# Reviewing substitutions in a minibinder against an Agromyces DUF3806 domain

The binder covers a mostly helical face of a DUF3806 domain-containing protein from Agromyces, where nonpolar side chains lie among charged ones and a loop runs along one edge. All structures and binding outcomes described here come from computational prediction, with nothing measured at the bench.

Target sequence: MPLFGNRSRSALPPLAELVEQEREWIDAHLDLVEGTGTDVADADQVRGLYEHWAGRWKRINPPERSDPRTRINALGVALGEHLVRCTSLEWRITTDEYRPELVVINPRSRTMLSPVQLVEQNWLAEKPGTFITEVVEVERARNPAKGRRGRP

Starting design, a 63-residue minibinder: SILEQMREIVEEVRDNPDLSDEELQELFKEFMELYDKSNDNEEVILSLFQELKSYIEEIIESK

Backbone model:
């Protein structure tokens, strides 16, 4: 079954902990985002970087547009890492042989987001970055961080 | 080209292990400004960025 799309979801797909290669891939993209001067801990800055990069890309004539894969990956990783830092969501990878994918989940509630795919879908649909701050607000309420966020 | 300029920065850091922290910061900033302007050779740019970070870290650790 596809992980996303037009199907109804009744259960999470098989998931695994990240191995070193996957953590290094995440870190490389985080370093790239922070190299732009963007603070991953600040959802408004992550949104601002998306709007800058996607806005410029969409102003280029379509036949002259380059493949935005690395920028999409970097923004998806930044969003996912922001969520991991400020919610109870955790990085996992799907073990579906069809299309392994990095996700953030709450293992107890079985909540799952694919932040790279979410950025990709919005980027290719030429949507503004409002989804970034909205998903952060929703997930902070739905999956609050333990310890630091639960203290009055 | 922008990619050639980015590669030249990586090579300058690689070839000059006595660069100061200020010089490293300026070269890193220039690399990132070029990346921001680029119409993107995605896989090569990430590889260049990783090389640049590695060479900078080696210089900092050698001090």
């Amino acid at each position: 079954m596809p992980l996303f799309g037009n199907r109804s979801r009744s259960a999470l797909p098989p998931l695994a902990e990240l191995v070193e290669q996957e953590r290094e891939w995440i870190d490389a993209h985080l370093d790239l985002v922070e190299g732009t001067g963007t603070d991953v801990a600040d959802a408004d800055q992550v949104r601002g970087l998306y709007e800058h990069w996607a806005g410029r890309w969409k102003r280029i004539n379509p036949p002259e547009r380059s493949d935005p894969r690395t920028r999409i990956n970097a923004l998806g990783v930044a969003l996912g890492e922001h969520l991991v830092r400020c919610t109870s969501l955790e990085w996992r990878i799907t073990t579906d042989e069809y299309r392994p994918e990095l996700v953030v989940i709450n293992p107890r509630s079985r909540t799952m987001l694919s932040p790279v795919q979410l950025v990709e879908q919005n980027w290719l649909a030429e949507k503004p970055g409002t989804f970034i701050t909205e998903v952060v607000e929703v997930e902070r309420a739905r999956n609050p961080a333990k310890g630091r966020r639960g203290r009055p | 080209s922008i990619l050639e300029q980015m590669r030249e920065i990586v090579e300058e850091v690689r070839d000059n292990p006595d660069l100061s922290d200020e010089e490293l910061q300026e070269l890193f900033k220039e690399f990132m400004e070029l990346y921001d302007k680029s119409n993107d050779n995605e896989e090569v740019i990430l590889s260049l960025f990783q090389e640049l970070k590695s060479y900078i870290e080696e210089i900092i650790e050698s001090k």

From the binder's second helix, F28 and M32 cover target G35, and Y35 lies against target L32, W53 and R71. Binder D36 hydrogen-bonds to target H52 and W53 and forms a salt bridge with R56. The following binder loop carries S38 and N39. From the third helix, E42 meets the target around D67, while L46, F49, Q50 and K53 line the target helix spanning A28 to L32.

Each round is compared with the parent, meaning the best design so far. Substitutions always refer to the binder.

## Round 1: Y35M and F49M

With Y35M and F49M, the design is predicted to bind much worse. In the parent, these two rings flank target L32. Methionine is also hydrophobic, but it may be too narrow and flexible to replace them. The variant has no reliable modelled position, so its contacts are unknown.

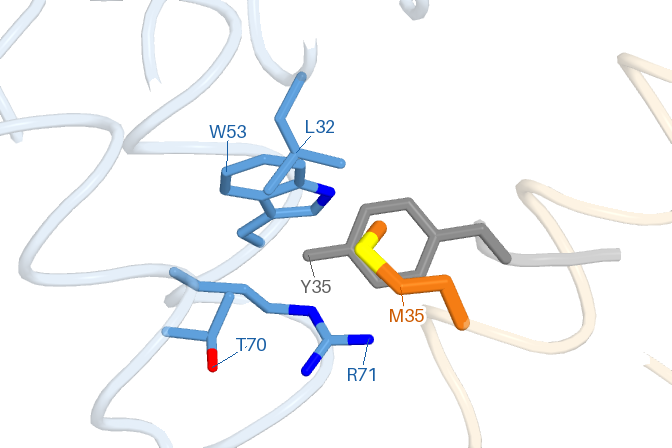
Y35M beside target L32, W53, T70 and R71, with the old side chain gray, the new one orange and target residues blue. In every panel, a dashed line is a polar contact in that particular model; the text counts only contacts that most of the models share.

## Round 2: E42Q and L46F

E42Q with L46F is predicted to bind better, and becomes the parent. Binder L46 touched only target H29, whereas F46 also reaches A28, L32 and T70, plausibly filling space that leucine left open. Binder Q42 leaves the like-charged target D67, along with P68 and T70, to rest against R71 and hydrogen-bond to it. Either substitution could supply the gain, which comes despite binder Y35 losing its packing against target W53 and R71.

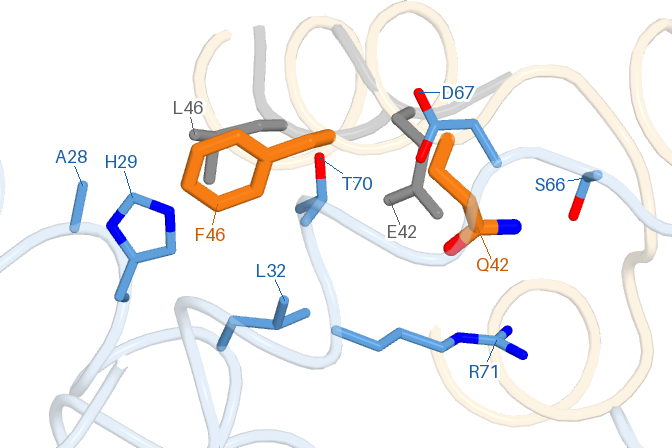
E42Q and L46F with target A28, H29, L32, D67, T70 and R71.

## Round 3: K37I and F49H

Predicted binding is much worse with K37I and F49H. At the end of the second helix, binder K37 only grazed target R56; I37 lies against it and makes a backbone hydrogen bond. Binder H49 still meets target D31 and L32, but a smaller, more polar ring may cover the leucine less well. Binder Q42 also loses its packing against target R71.

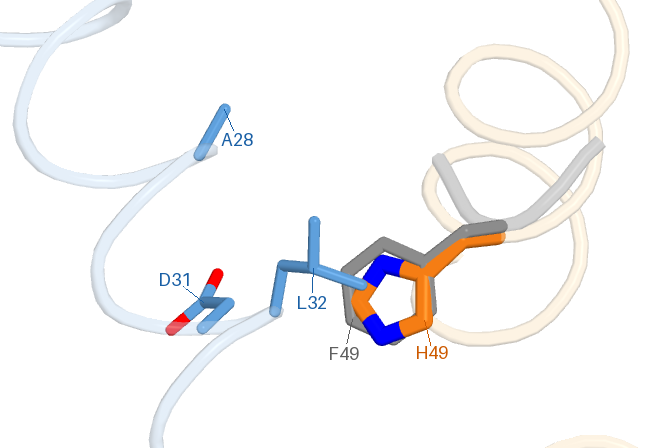
F49H next to target A28, D31 and L32.

## Round 4: N39Q and E43K

The pair N39Q and E43K is predicted to bind much worse, and the model cannot place it with confidence. In the parent, binder N39 touches target I60 and hydrogen-bonds to S66 and the E64 backbone. An extra methylene could push the amide out of register. Binder E43 only brushes target T70, but its charge reversal may contribute too.

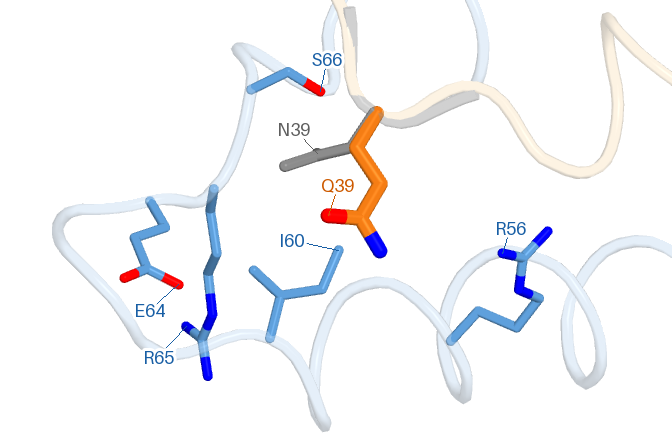
N39Q, laid onto the parent's pose, near target R56, I60, E64 and S66.

## Round 5: K37Q and E61A

K37Q and E61A leave predicted binding about the same, so the parent stays. Binder Q37 gains a backbone hydrogen bond to target R56, which needs no particular side chain. Position 61, late in the binder's third helix, has no lasting target contact as either residue.

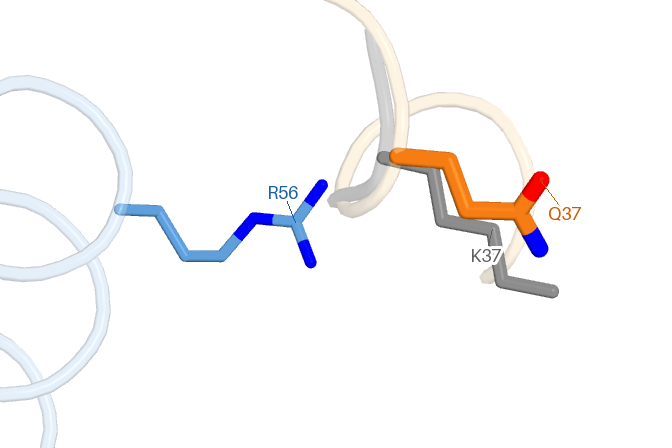
K37Q beside target R56.

## Round 6: S38L and F49E

A design carrying S38L and F49E is predicted to bind much worse. Its placement is uncertain, so any explanation rests on the parent. Glutamate at binder position 49 would put a negative charge beside target D31 and remove nonpolar cover from L32. Leucine might also crowd the binder loop, where S38 lightly touches target R71.

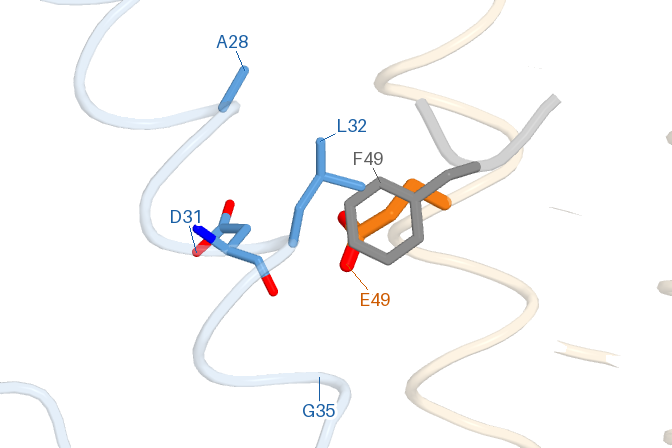
F49E with target A28, D31, L32 and G35.

## Round 7: N39Y and F49K

N39Y and F49K also give much worse predicted binding, with no dependable docking position. Tyrosine is unlikely to reproduce the short-range hydrogen bonds of binder N39 to the target loop. Lysine at binder position 49 could in principle pair with target D31, but it offers L32 no ring.

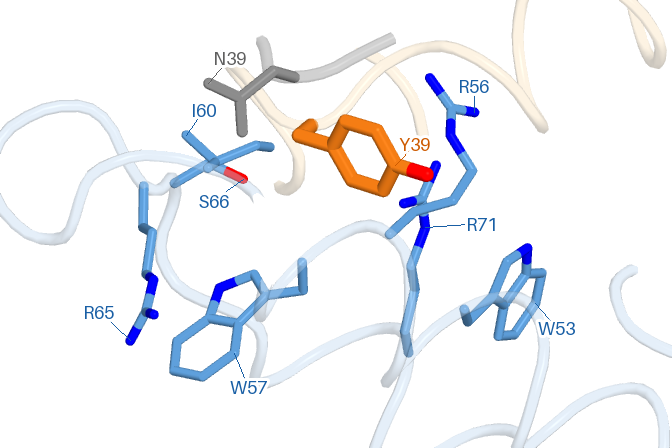
N39Y, overlaid on the parent's pose, among target W53, R56, I60, S66 and R71.

## Round 8: K37V and Q50V

With K37V and Q50V, the binder is predicted to bind better, and both carry forward. Before and after, binder positions 37 and 50 only skim target R56 and A28, respectively. Elsewhere, binder Y35 regains contact with target W53, and binder E57 comes near the like-charged target D31. The substituted residues' own contacts do not explain the gain.

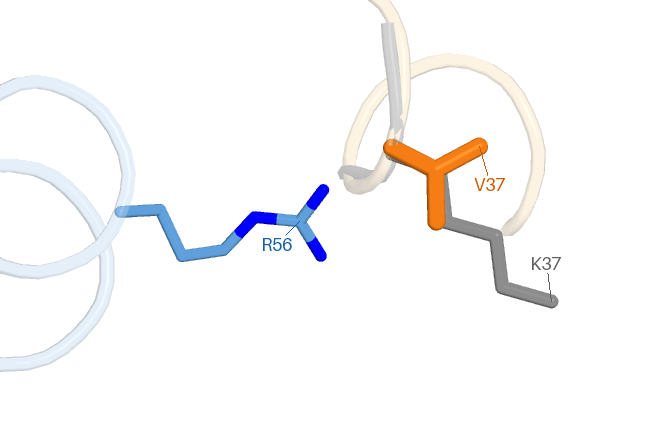
K37V next to target R56.

## Round 9: Y35F and F49H

The combination of Y35F and F49H is predicted to bind worse. Binder F35 keeps tyrosine's contacts with target L32, W53 and R71, and H49 stays against D31 and L32. The cost could lie in the missing hydroxyl or the more polar ring. H49 has now appeared in two setbacks, which casts suspicion on it without isolating it.

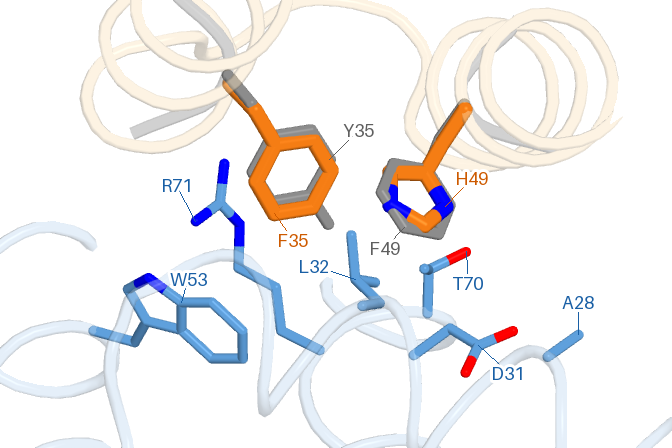
Y35F and F49H around target D31, L32, W53 and R71.

## Round 10: M32F and D36A

Much worse binding is predicted for M32F with D36A. Binder F32 keeps methionine's contacts with target G35 and T36 and adds L32. Binder A36 loses the hydrogen bond to target H52 and the salt bridge to R56, making only a backbone hydrogen bond to the latter. Losing the carboxylate is a plausible cause, though the bulkier ring may share the blame.

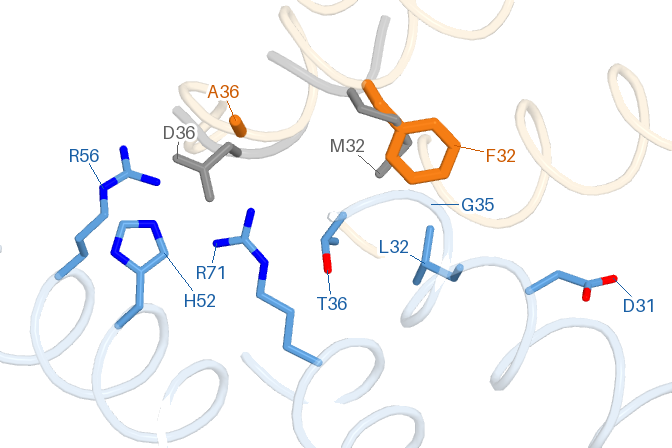
M32F and D36A with target L32, G35, T36, H52 and R56.

## Round 11: M32Y and E43N

M32Y and E43N together are predicted to bind much worse. Binder Y32 adds contact with target L32 and a hydrogen bond to the D31 backbone, and binder N43 hydrogen-bonds to target T70. However, binder F28 loses touch with target G35. A ring at position 32 may displace its neighbour, although F32 caused no such loss.

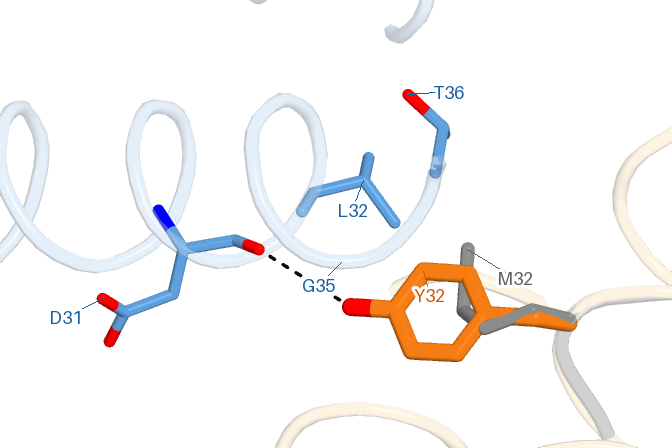
M32Y against target D31, L32, G35 and T36.

## Round 12: Y35I and E43I

With Y35I and E43I, the design is predicted to bind much worse. Binder I35 retains target L32 and the backbone hydrogen bond to R71, but no longer lies against W53 or R71. A short, branched side chain probably cannot span this site. Binder position 43 remains marginal to target T70.

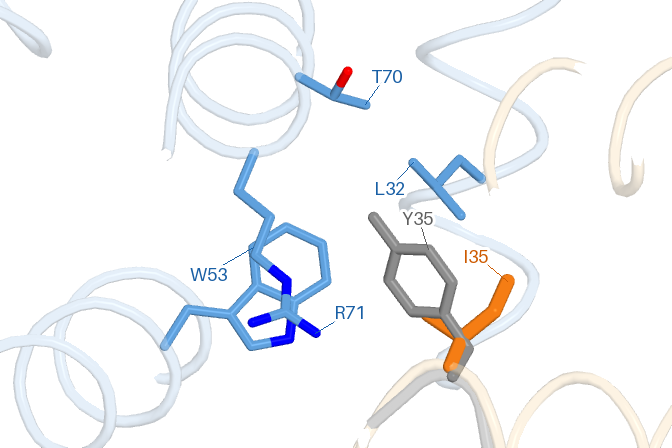
Y35I with target L32, W53, T70 and R71.

## Round 13: F28Q and D36E

Predicted binding becomes much worse with F28Q and D36E. Binder Q28 gives up the contact with target G35, whose lack of a side chain leaves a surface suited to a flat ring. Binder E36 still hydrogen-bonds to target H52 but loses the R56 salt bridge, suggesting that length matters as well as charge. Binder N39 also loses its hydrogen bonds to target S66.

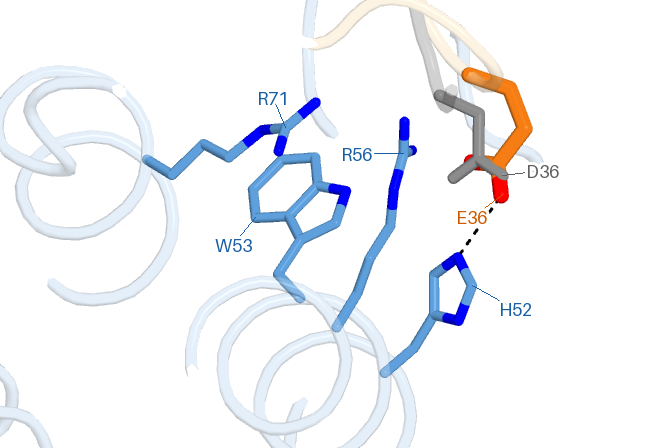
D36E near target H52, W53, R56 and R71.

## Round 14: V37E and Q42H

The variant with V37E and Q42H is predicted to bind worse. Binder E37 stays at the fringe of target R56, forming no salt bridge. Binder H42 trades glutamine's hydrogen bond to target R71 for contact with D67, R69 and T70, without a replacement bond. That trade may be costly, and binder Y35 also slips off target W53.

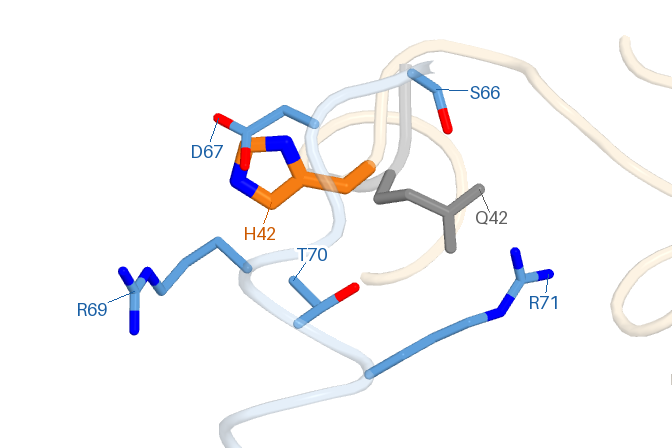
Q42H beside target D67, R69, T70 and R71.

## Round 15: F28R and D36S

F28R plus D36S is predicted to bind much worse, and the model finds no convincing arrangement for the complex. Arginine replaces the binder ring over target G35 with a flexible, charged chain, while serine cannot form a salt bridge with target R56. Either loss could be responsible.

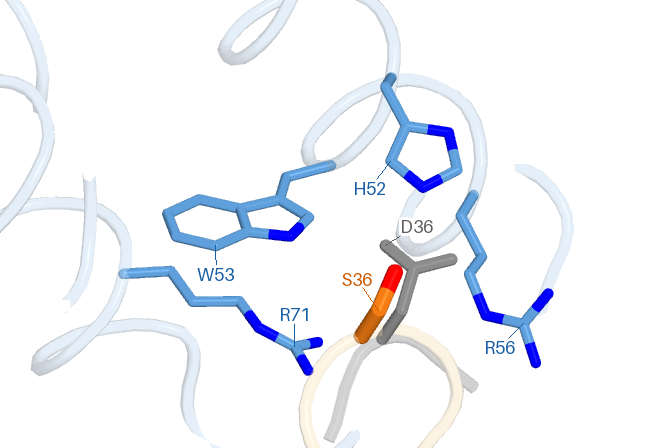
D36S with target H52, W53, R56 and R71.

## Round 16: V37K and Q42D

With V37K and Q42D, the design is predicted to bind better, and both are kept. The restored binder K37 remains peripheral to target R56. Binder D42 leaves target R71 and settles against D67, P68 and T70, hydrogen-bonding to the T70 side chain and the R69 and T70 backbones. A short carboxylate is well suited to capping the start of a helix in this way, which may outweigh the nearby negative charge. Binder N39 also rearranges its hydrogen bonds, gaining one to target R56.

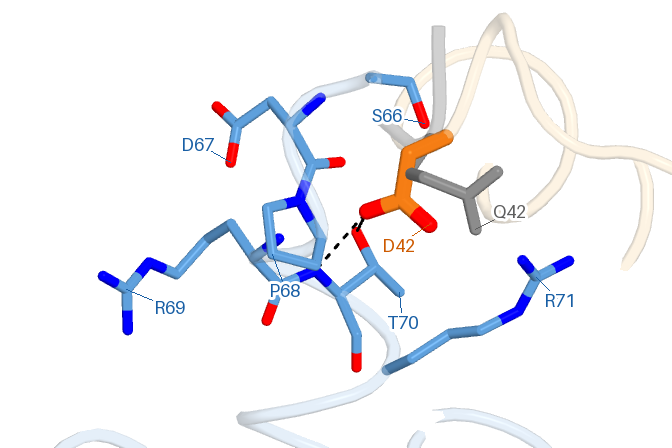
Q42D among target D67, P68, R69, T70 and R71.

## The resulting design

The best design overall comes from round 16: SILEQMREIVEEVRDNPDLSDEELQELFKEFMELYDKSNDNDEVIFSLFVELKSYIEEIIESK

It differs from the start by E42D, L46F and Q50V. It is predicted to bind much better than the starting design, and its interface is modelled with confidence.

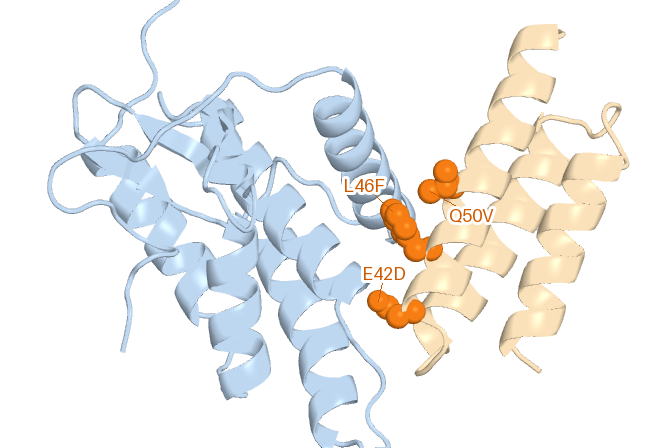
The final complex, with the target pale blue, the binder pale orange and the side chains that differ from the start as orange spheres.

## What this target wants from a binder

The predictions favor aromatic cover around target L32, supplied by binder Y35, F46 and F49. They also favor keeping binder F28 and the flexible M32 over target G35. The polar sites appear to want short side chains: binder D36 for target H52 and R56, N39 for the loop around target S66, and D42 for target R69 and T70. Binder V50 accompanies a predicted gain, while positions 37 and 61 look more permissive.

The predictions argue against polar or charged residues at binder positions 28 and 49, rings at 32, non-aromatic residues at 35, and longer side chains at 36 and 39. Every variant that changed binder E43 or S38 also fared poorly, though always alongside another suspect substitution. Because all substitutions came in pairs, these preferences remain inferences about individual positions.